Scientist: The starting design is a 75-residue minibinder against Defensin-like protein 1 from Nicotiana paniculata.

The target is: KSTCKAESNTFPGLCITKPPCRKACLSEKFTDGKCSKILRRCICYKPCVFDGKMIQTGAENLAEEAETLAAALLEEEMMDN

The binder is: SEEEIRRNAPIALAILERHFRIALRYGVDPRIIRGVRGIIELAKSLGIDDENDVEDIRIVTRFLARAIREKIASQ

The predicted pose of the binder on its target:
């Protein structure tokens, strides 16, 4: 079961508890929200639905993570030089 | 997936810790150093078991990498 998520655009400040984050996410047409543990971001969730733009797959997510890791490794290589 | 998180979480933290060591070597702003050290300790204490937490760590790493690059460029 796929879940779509996005960081809340309307939640102010640090996300300490779930209820205010969930309220913000509901107002943004998501179905739930919760706080991330390290940076305290309010992350909104909803079921993914096909709308003709469903190009997000597991492969695309892996590619994005690979690009992030590659960028971090490249930055480290540059500093070592 | 839970398997991907289990694999990626220790990698993400290791990369951040490496950037932290480099930041120390180059004398990055002490406020940034204190903040990042606290974040690393928090991540180890709480555990990284959610994709959002992995992304939190990656965001910190990107911020720290930028700070290091700016420090080097000012030399």
């Amino acid at each position: 079961k796929s879940t779509c998520k996005a960081e809340s655009n309307t939640f102010p400040g640090l996300c300490i508890t779930k209820p205010p984050c969930r309220k913000a996410c509901l107002s943004e047409k998501f179905t739930d929200g919760k706080c991330s543990k390290i940076l305290r971001r309010c992350i909104c969730y909803k079921p993914c639905v096909f709308d003709g733009k469903m190009i997000q797959t597991g492969a695309e997510n892996l590619a994005e993570e690979a690009e992030t890791l590659a960028a971090a490794l490249l930055e480290e290589e540059m500093m070592d030089n | 997936s839970e398997e991907e998180i289990r694999r990626n979480a220790p990698i993400a933290l290791a990369i951040l810790e490496r950037h932290f060591r480099i930041a120390l070597r180059y004398g990055v702003d002490p406020r940034i150093i204190r903040g990042v050290r606290g974040i690393i300790e928090l991540a180890k204490s709480l555990g990284i078991d959610d994709e959002n937490d992995v992304e939190d760590i990656r965001i910190v790493t990107r911020f720290l990498a930028r700070a290091i690059r700016e420090k080097i460029a000012s030399q």

How does it sit?

Colleague: All structures and outcomes here come from computation rather than measurement. The binder leads with helix 3. Its Asn52 hydrogen-bonds to target Lys5 and Tyr45, while its Asp56 hydrogen-bonds to target Ser36 and the backbone of Ile38 and Leu39, and pairs with target Arg41. Nearby binder acids meet target lysines, and binder Ile57, Ile59 and Val60 cover the target's Ile38–Leu39 loop. Binder helix 1 reaches target Glu76 and Met79.

Scientist: What does changing the binder by p.Ile22Phe/p.Asp56Ile do to affinity?

Colleague: It reduces predicted affinity sharply, so the starting design stays. Binder Ile22, in helix 1, rests against target Met79, and Asp56 holds the target loop; with both replaced, no reliable pose emerges. Isoleucine has neither aspartate's charge nor its side-chain hydrogen bonds, a likely cause, though the bulkier Phe22 could contribute.

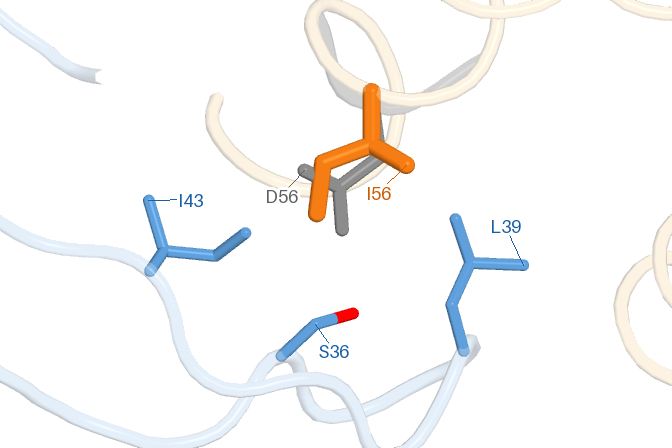
The p.Asp56Ile change beside target Ser36, Leu39 and Ile43, with the old side chain overlaid in gray, the new in orange and target residues in blue. Dashes in these pictures mark polar contacts in a single prediction; the text counts only contacts that most of the models share.

Scientist: Is p.Arg18Lys/p.Leu42Ile enhancing, neutral or detrimental?

Colleague: Neutral in the predictions, and not kept. Binder Arg18, in helix 1, forms a salt bridge with target Glu76 that lysine doesn't maintain. In helix 2, Leu42 grazes target Lys37 and Ile38, and isoleucine only Ile38. The binder shifts, and the bridge appears dispensable.

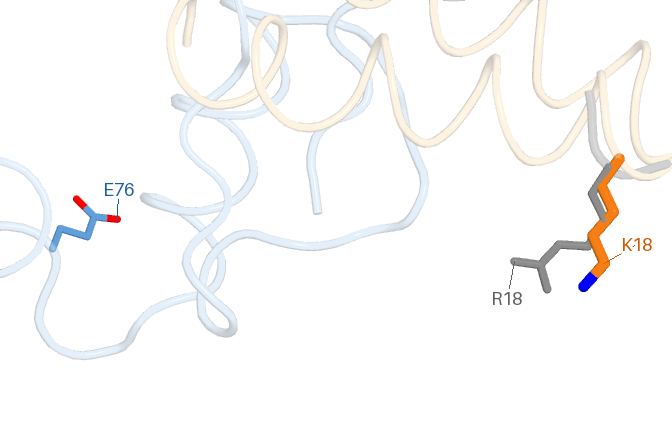
The p.Arg18Lys change beside target Glu76.

Scientist: Is binding lost with p.Asp49Glu/p.Ile72Ser?

Colleague: No, modelled binding is about preserved, and the running best stands. Lengthening binder loop residue Asp49 reduces its salt bridge with target Lys37 to a glancing contact, and the small Ser72 in helix 3 lets go of target Met79. As the binder moves, its Arg18, His19 and Arg21 meet target Leu74, Ala70 and Glu77 respectively, perhaps compensating.

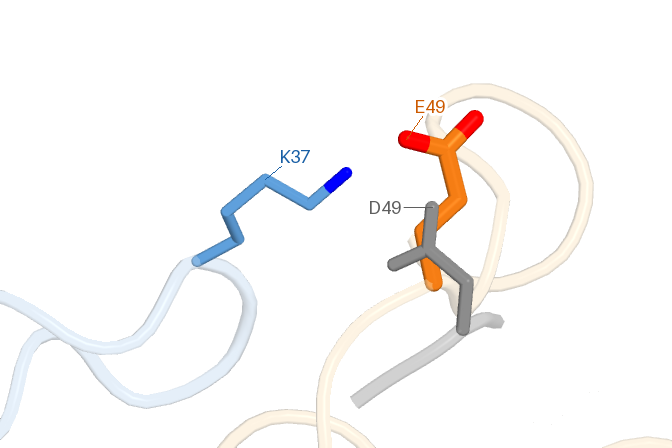
The p.Asp49Glu change beside target Lys37.

Scientist: How does p.Gly47Glu compare with the running best?

Colleague: It outperforms it in predicted affinity and is carried forward. Binder Gly47, in a loop, only brushes target Lys37, and glutamate has no lasting partner. Extra negative charge near a lysine-rich surface might help, but the contacts don't explain the gain.

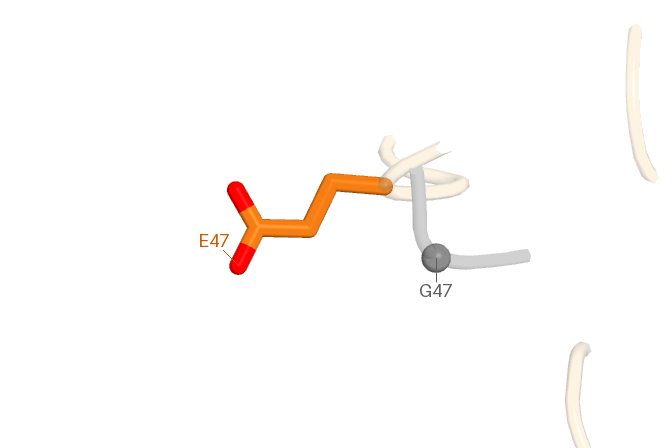
The p.Gly47Glu change, with no target residue close enough to draw.

Scientist: What is the expected outcome of p.Arg18Trp/p.Arg25Asn?

Colleague: Probably unchanged binding, so neither is kept. Binder position 18 now lacks a stable contact as either arginine or tryptophan, and Asn25 gives up Arg25's faint contact with target Asp80. The pose moves, but these helix 1 charges seem to matter little.

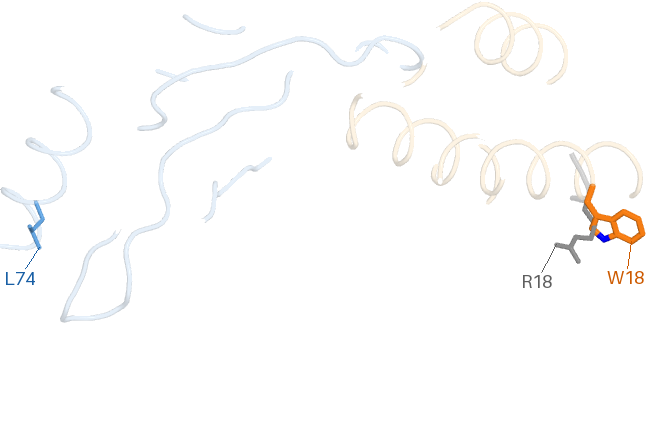
The p.Arg18Trp change near target Leu74.

Scientist: What would you expect p.Ile15Ser/p.Lys44Arg to do to binding?

Colleague: Probably strengthen it slightly, and both join the running best. Binder position 15, in helix 1, becomes small and polar, while position 44, in helix 2, stays positive. The binder repositions, but neither site engages the target steadily before or after, leaving the cause unclear.

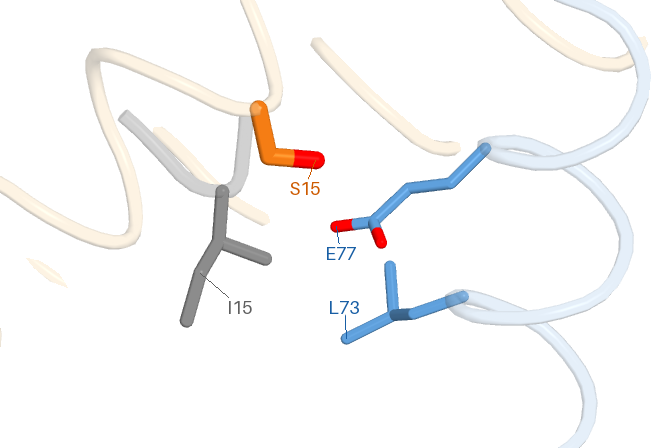
The p.Ile15Ser change near target Leu73 and Glu77.

Scientist: What does p.Glu41Arg do to affinity?

Colleague: It leaves computed affinity about where it is, and isn't adopted at this step. The charge reverses at a binder helix 2 site with no persistent partner either way. In the shifted pose, binder Arg18 pairs with target Glu75 and His19 meets target Ala71, without evident benefit.

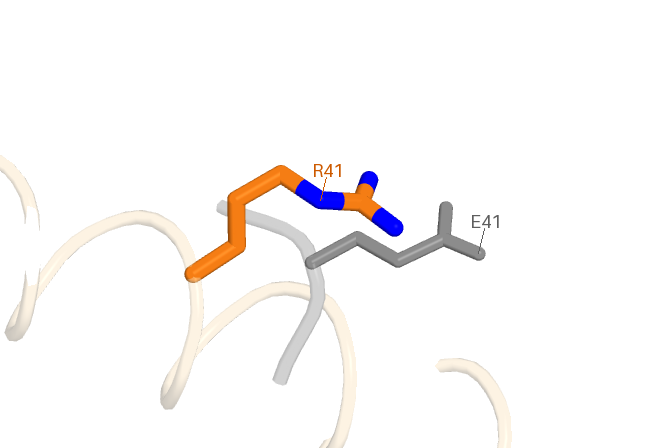
The p.Glu41Arg change, with no target residue near enough to show.

Scientist: How would you classify p.Arg69His?

Colleague: As neutral for predicted binding, so the running best stays. Binder Arg69, in helix 3, bridges to target Glu75 in the starting design but is already disengaged here, as is histidine. The pose adjusts: binder Arg58 pairs with target Glu64, while binder Arg62 and Glu55 approach target Glu60. Attraction and repulsion may offset each other.

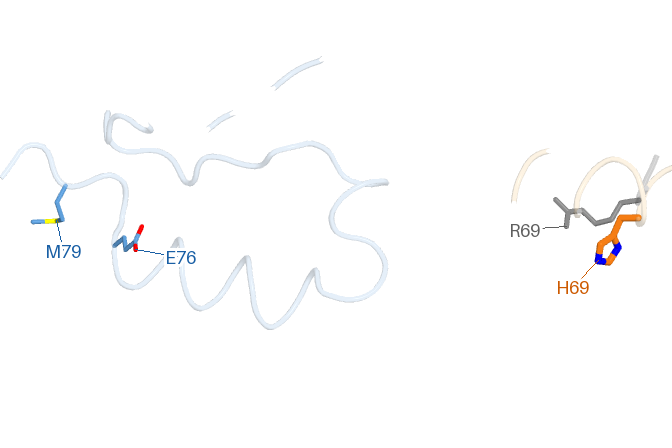
The p.Arg69His change near target Glu76 and Met79.

Scientist: Is binding lost with p.His19Leu/p.Leu42Val/p.Glu55Tyr?

Colleague: Yes, modelled binding declines, and the set is dropped. Binder Leu19 reaches target Ala70 and Leu73, where histidine has no firm contact. In helix 3, Tyr55 lies against target Arg41, Ala59 and Leu62, whereas glutamate only skims Arg41. The pose shifts, adding helix 1 contacts with target Leu74 and Glu77. However, binder Leu42 by now rests on target Ile38, and the shorter valine loses that contact. This loss may outweigh the additions, though the three changes can't be separated.

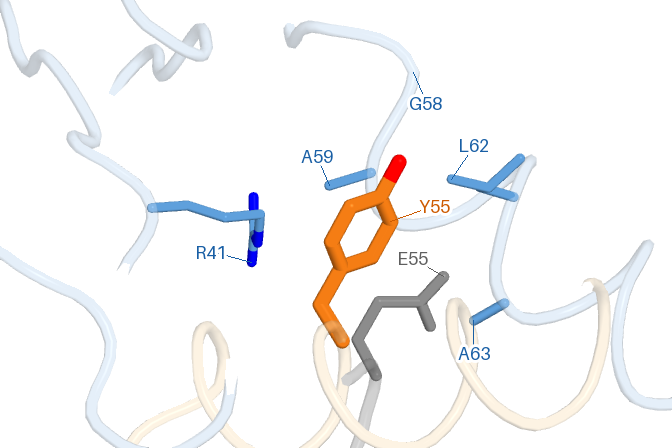
The p.Glu55Tyr change among target Arg41, Gly58, Ala59, Leu62 and Ala63.

Scientist: How does p.His19Tyr/p.Ile59Glu/p.Arg62Ile compare with the running best?

Colleague: It matches it closely in predicted affinity and isn't kept. Two unengaged binder positions find partners: Tyr19 hydrogen-bonds to the backbone of target Ala71, and Ile62, in helix 3, meets target Glu67. But binder position 59 trades packing against target Leu39 and Arg41 for a like charge near Glu67. With the binder repositioned, its Arg18 gains target Glu75 and its Tyr26 gains Met78 and Met79, while its Asn52 loses a backbone hydrogen bond to target Arg41 and its Ile57 leaves Ile38. Gains and losses plausibly cancel.

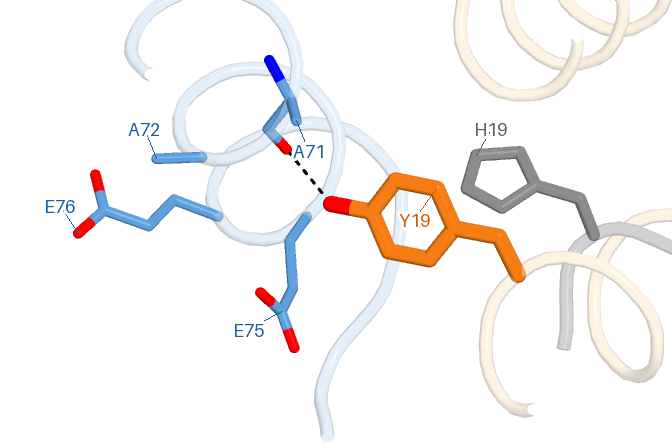
The p.His19Tyr change near target Ala71, Ala72, Glu75 and Glu76.

Scientist: What is the expected outcome of p.Asn52Tyr/p.Asp56Lys?

Colleague: Probably greatly diminished binding, so both are discarded. Binder Asn52 and Asp56 supply a network of hydrogen bonds to the target's strands and loop, and this variant can't be placed with confidence. Tyrosine may be too large for the site by target Ile43, and lysine would bring positive charge toward target Arg41. Both steps replacing Asp56 fare very poorly, though neither isolates it.

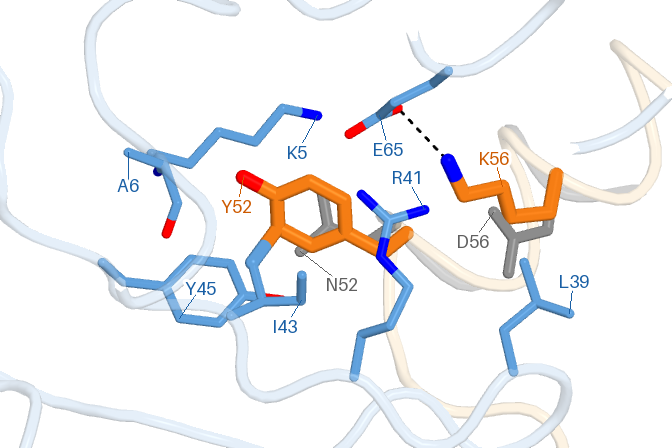
An overlay of p.Asn52Tyr/p.Asp56Lys, with target residues including Lys5, Leu39, Arg41, Ile43 and Tyr45.

Scientist: What would you expect p.Ile5Thr/p.Gly35Ala/p.Glu41Arg to do to binding?

Colleague: Probably strengthen it, and all three enter the running best. The pose shifts, and binder Ala35, in helix 2, lightly touches target Leu73 and Glu77, where glycine has no regular contact. Alanine also favors a helix more than glycine does. Binder positions 5, in helix 1, and 41 remain without steady partners. Since p.Glu41Arg alone is neutral, the other changes or the combination probably account for the gain.

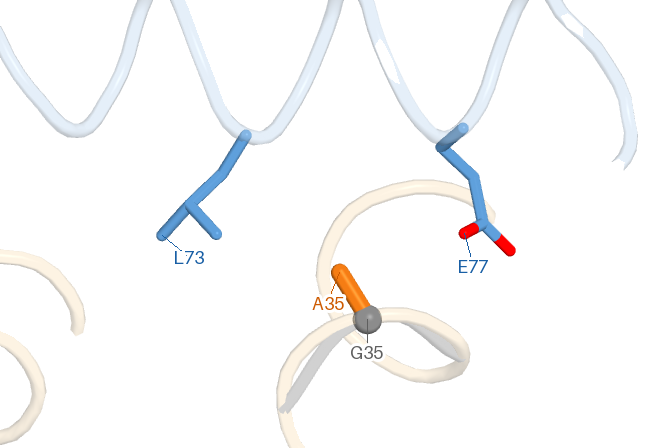
An overlay of p.Gly35Ala beside target Leu73 and Glu77.

Scientist: What does p.Val60Phe do to affinity?

Colleague: It reduces predicted affinity greatly, so valine stays. Either side chain on binder helix 3 contacts target Leu39, but with phenylalanine the binder moves, bringing its Arg18 to target Glu76 and its His19 to Ala72. The ring is probably too bulky for the close fit against the target loop.

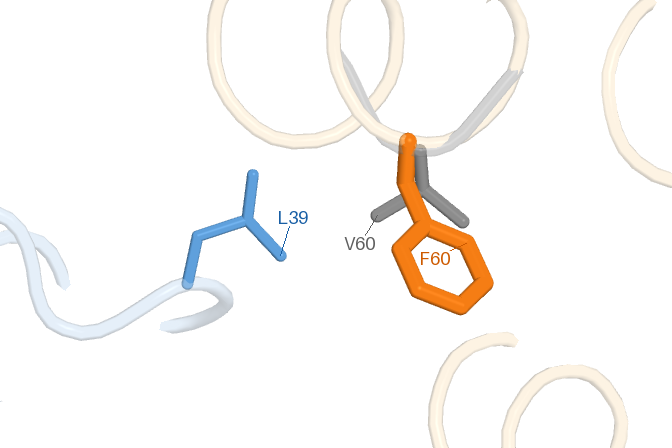
An overlay of p.Val60Phe beside target Leu39.

Scientist: Is p.Tyr26Leu/p.Arg41Glu enhancing, neutral or detrimental?

Colleague: Neutral as modelled, so the running best stands. Binder Leu26, in helix 1, grazes target Glu77, where tyrosine has no lasting contact, and binder position 41 stays unengaged. A shift brings binder Arg18 and Ile22 onto target Leu74, and His19 onto Ala70. Again, the charge at binder position 41 seems unimportant.

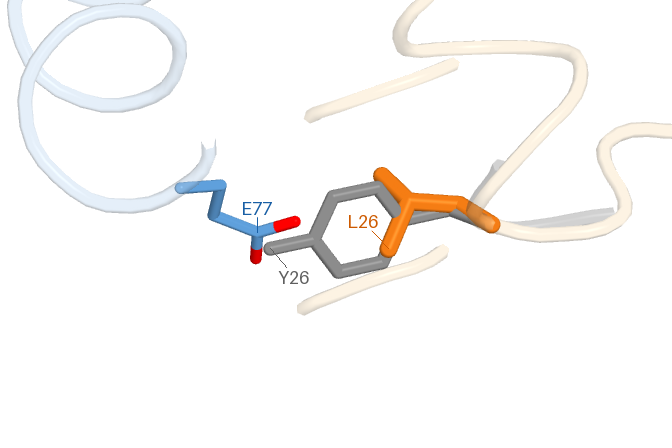
An overlay of p.Tyr26Leu beside target Glu77.

Scientist: Which design is best overall?

Colleague: The one carrying p.Ile5Thr/p.Ile15Ser/p.Gly35Ala/p.Glu41Arg/p.Lys44Arg/p.Gly47Glu. It is predicted to bind far better than the start, with moderate confidence in its interface.

Its sequence is: SEEETRRNAPIALASLERHFRIALRYGVDPRIIRAVRGIIRLARSLEIDDENDVEDIRIVTRFLARAIREKIASQ

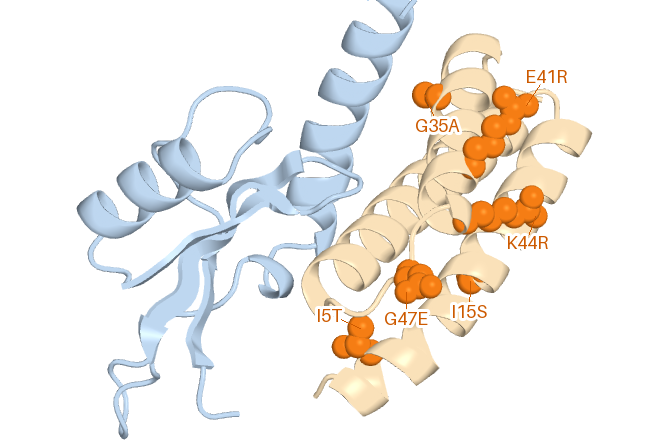
The whole final complex, with the target pale blue, the binder pale orange and side chains differing from the start as orange spheres.

Scientist: What does this target want from a binder?

Colleague: The predictions favor binder acids at 50, 51 and 53, facing target Lys34, Lys5 and Lys37, with Asn52 and Asp56 providing compact hydrogen-bonding groups and Asp56 pairing with target Arg41. They favor aliphatic side chains at binder 42, 57, 59 and 60 around target Ile38 and Leu39. Helix 2 adds support, with binder Ile39 against target Leu73 and Arg34 paired with target Glu77.

They argue against a large ring at binder 60 and, less directly, against replacing Asn52 or Asp56 or shortening Leu42. Extra helix 1 contacts repeatedly bring no net advantage. The predicted gains come from leaving the central contacts intact and changing positions that touch the target lightly or not at all.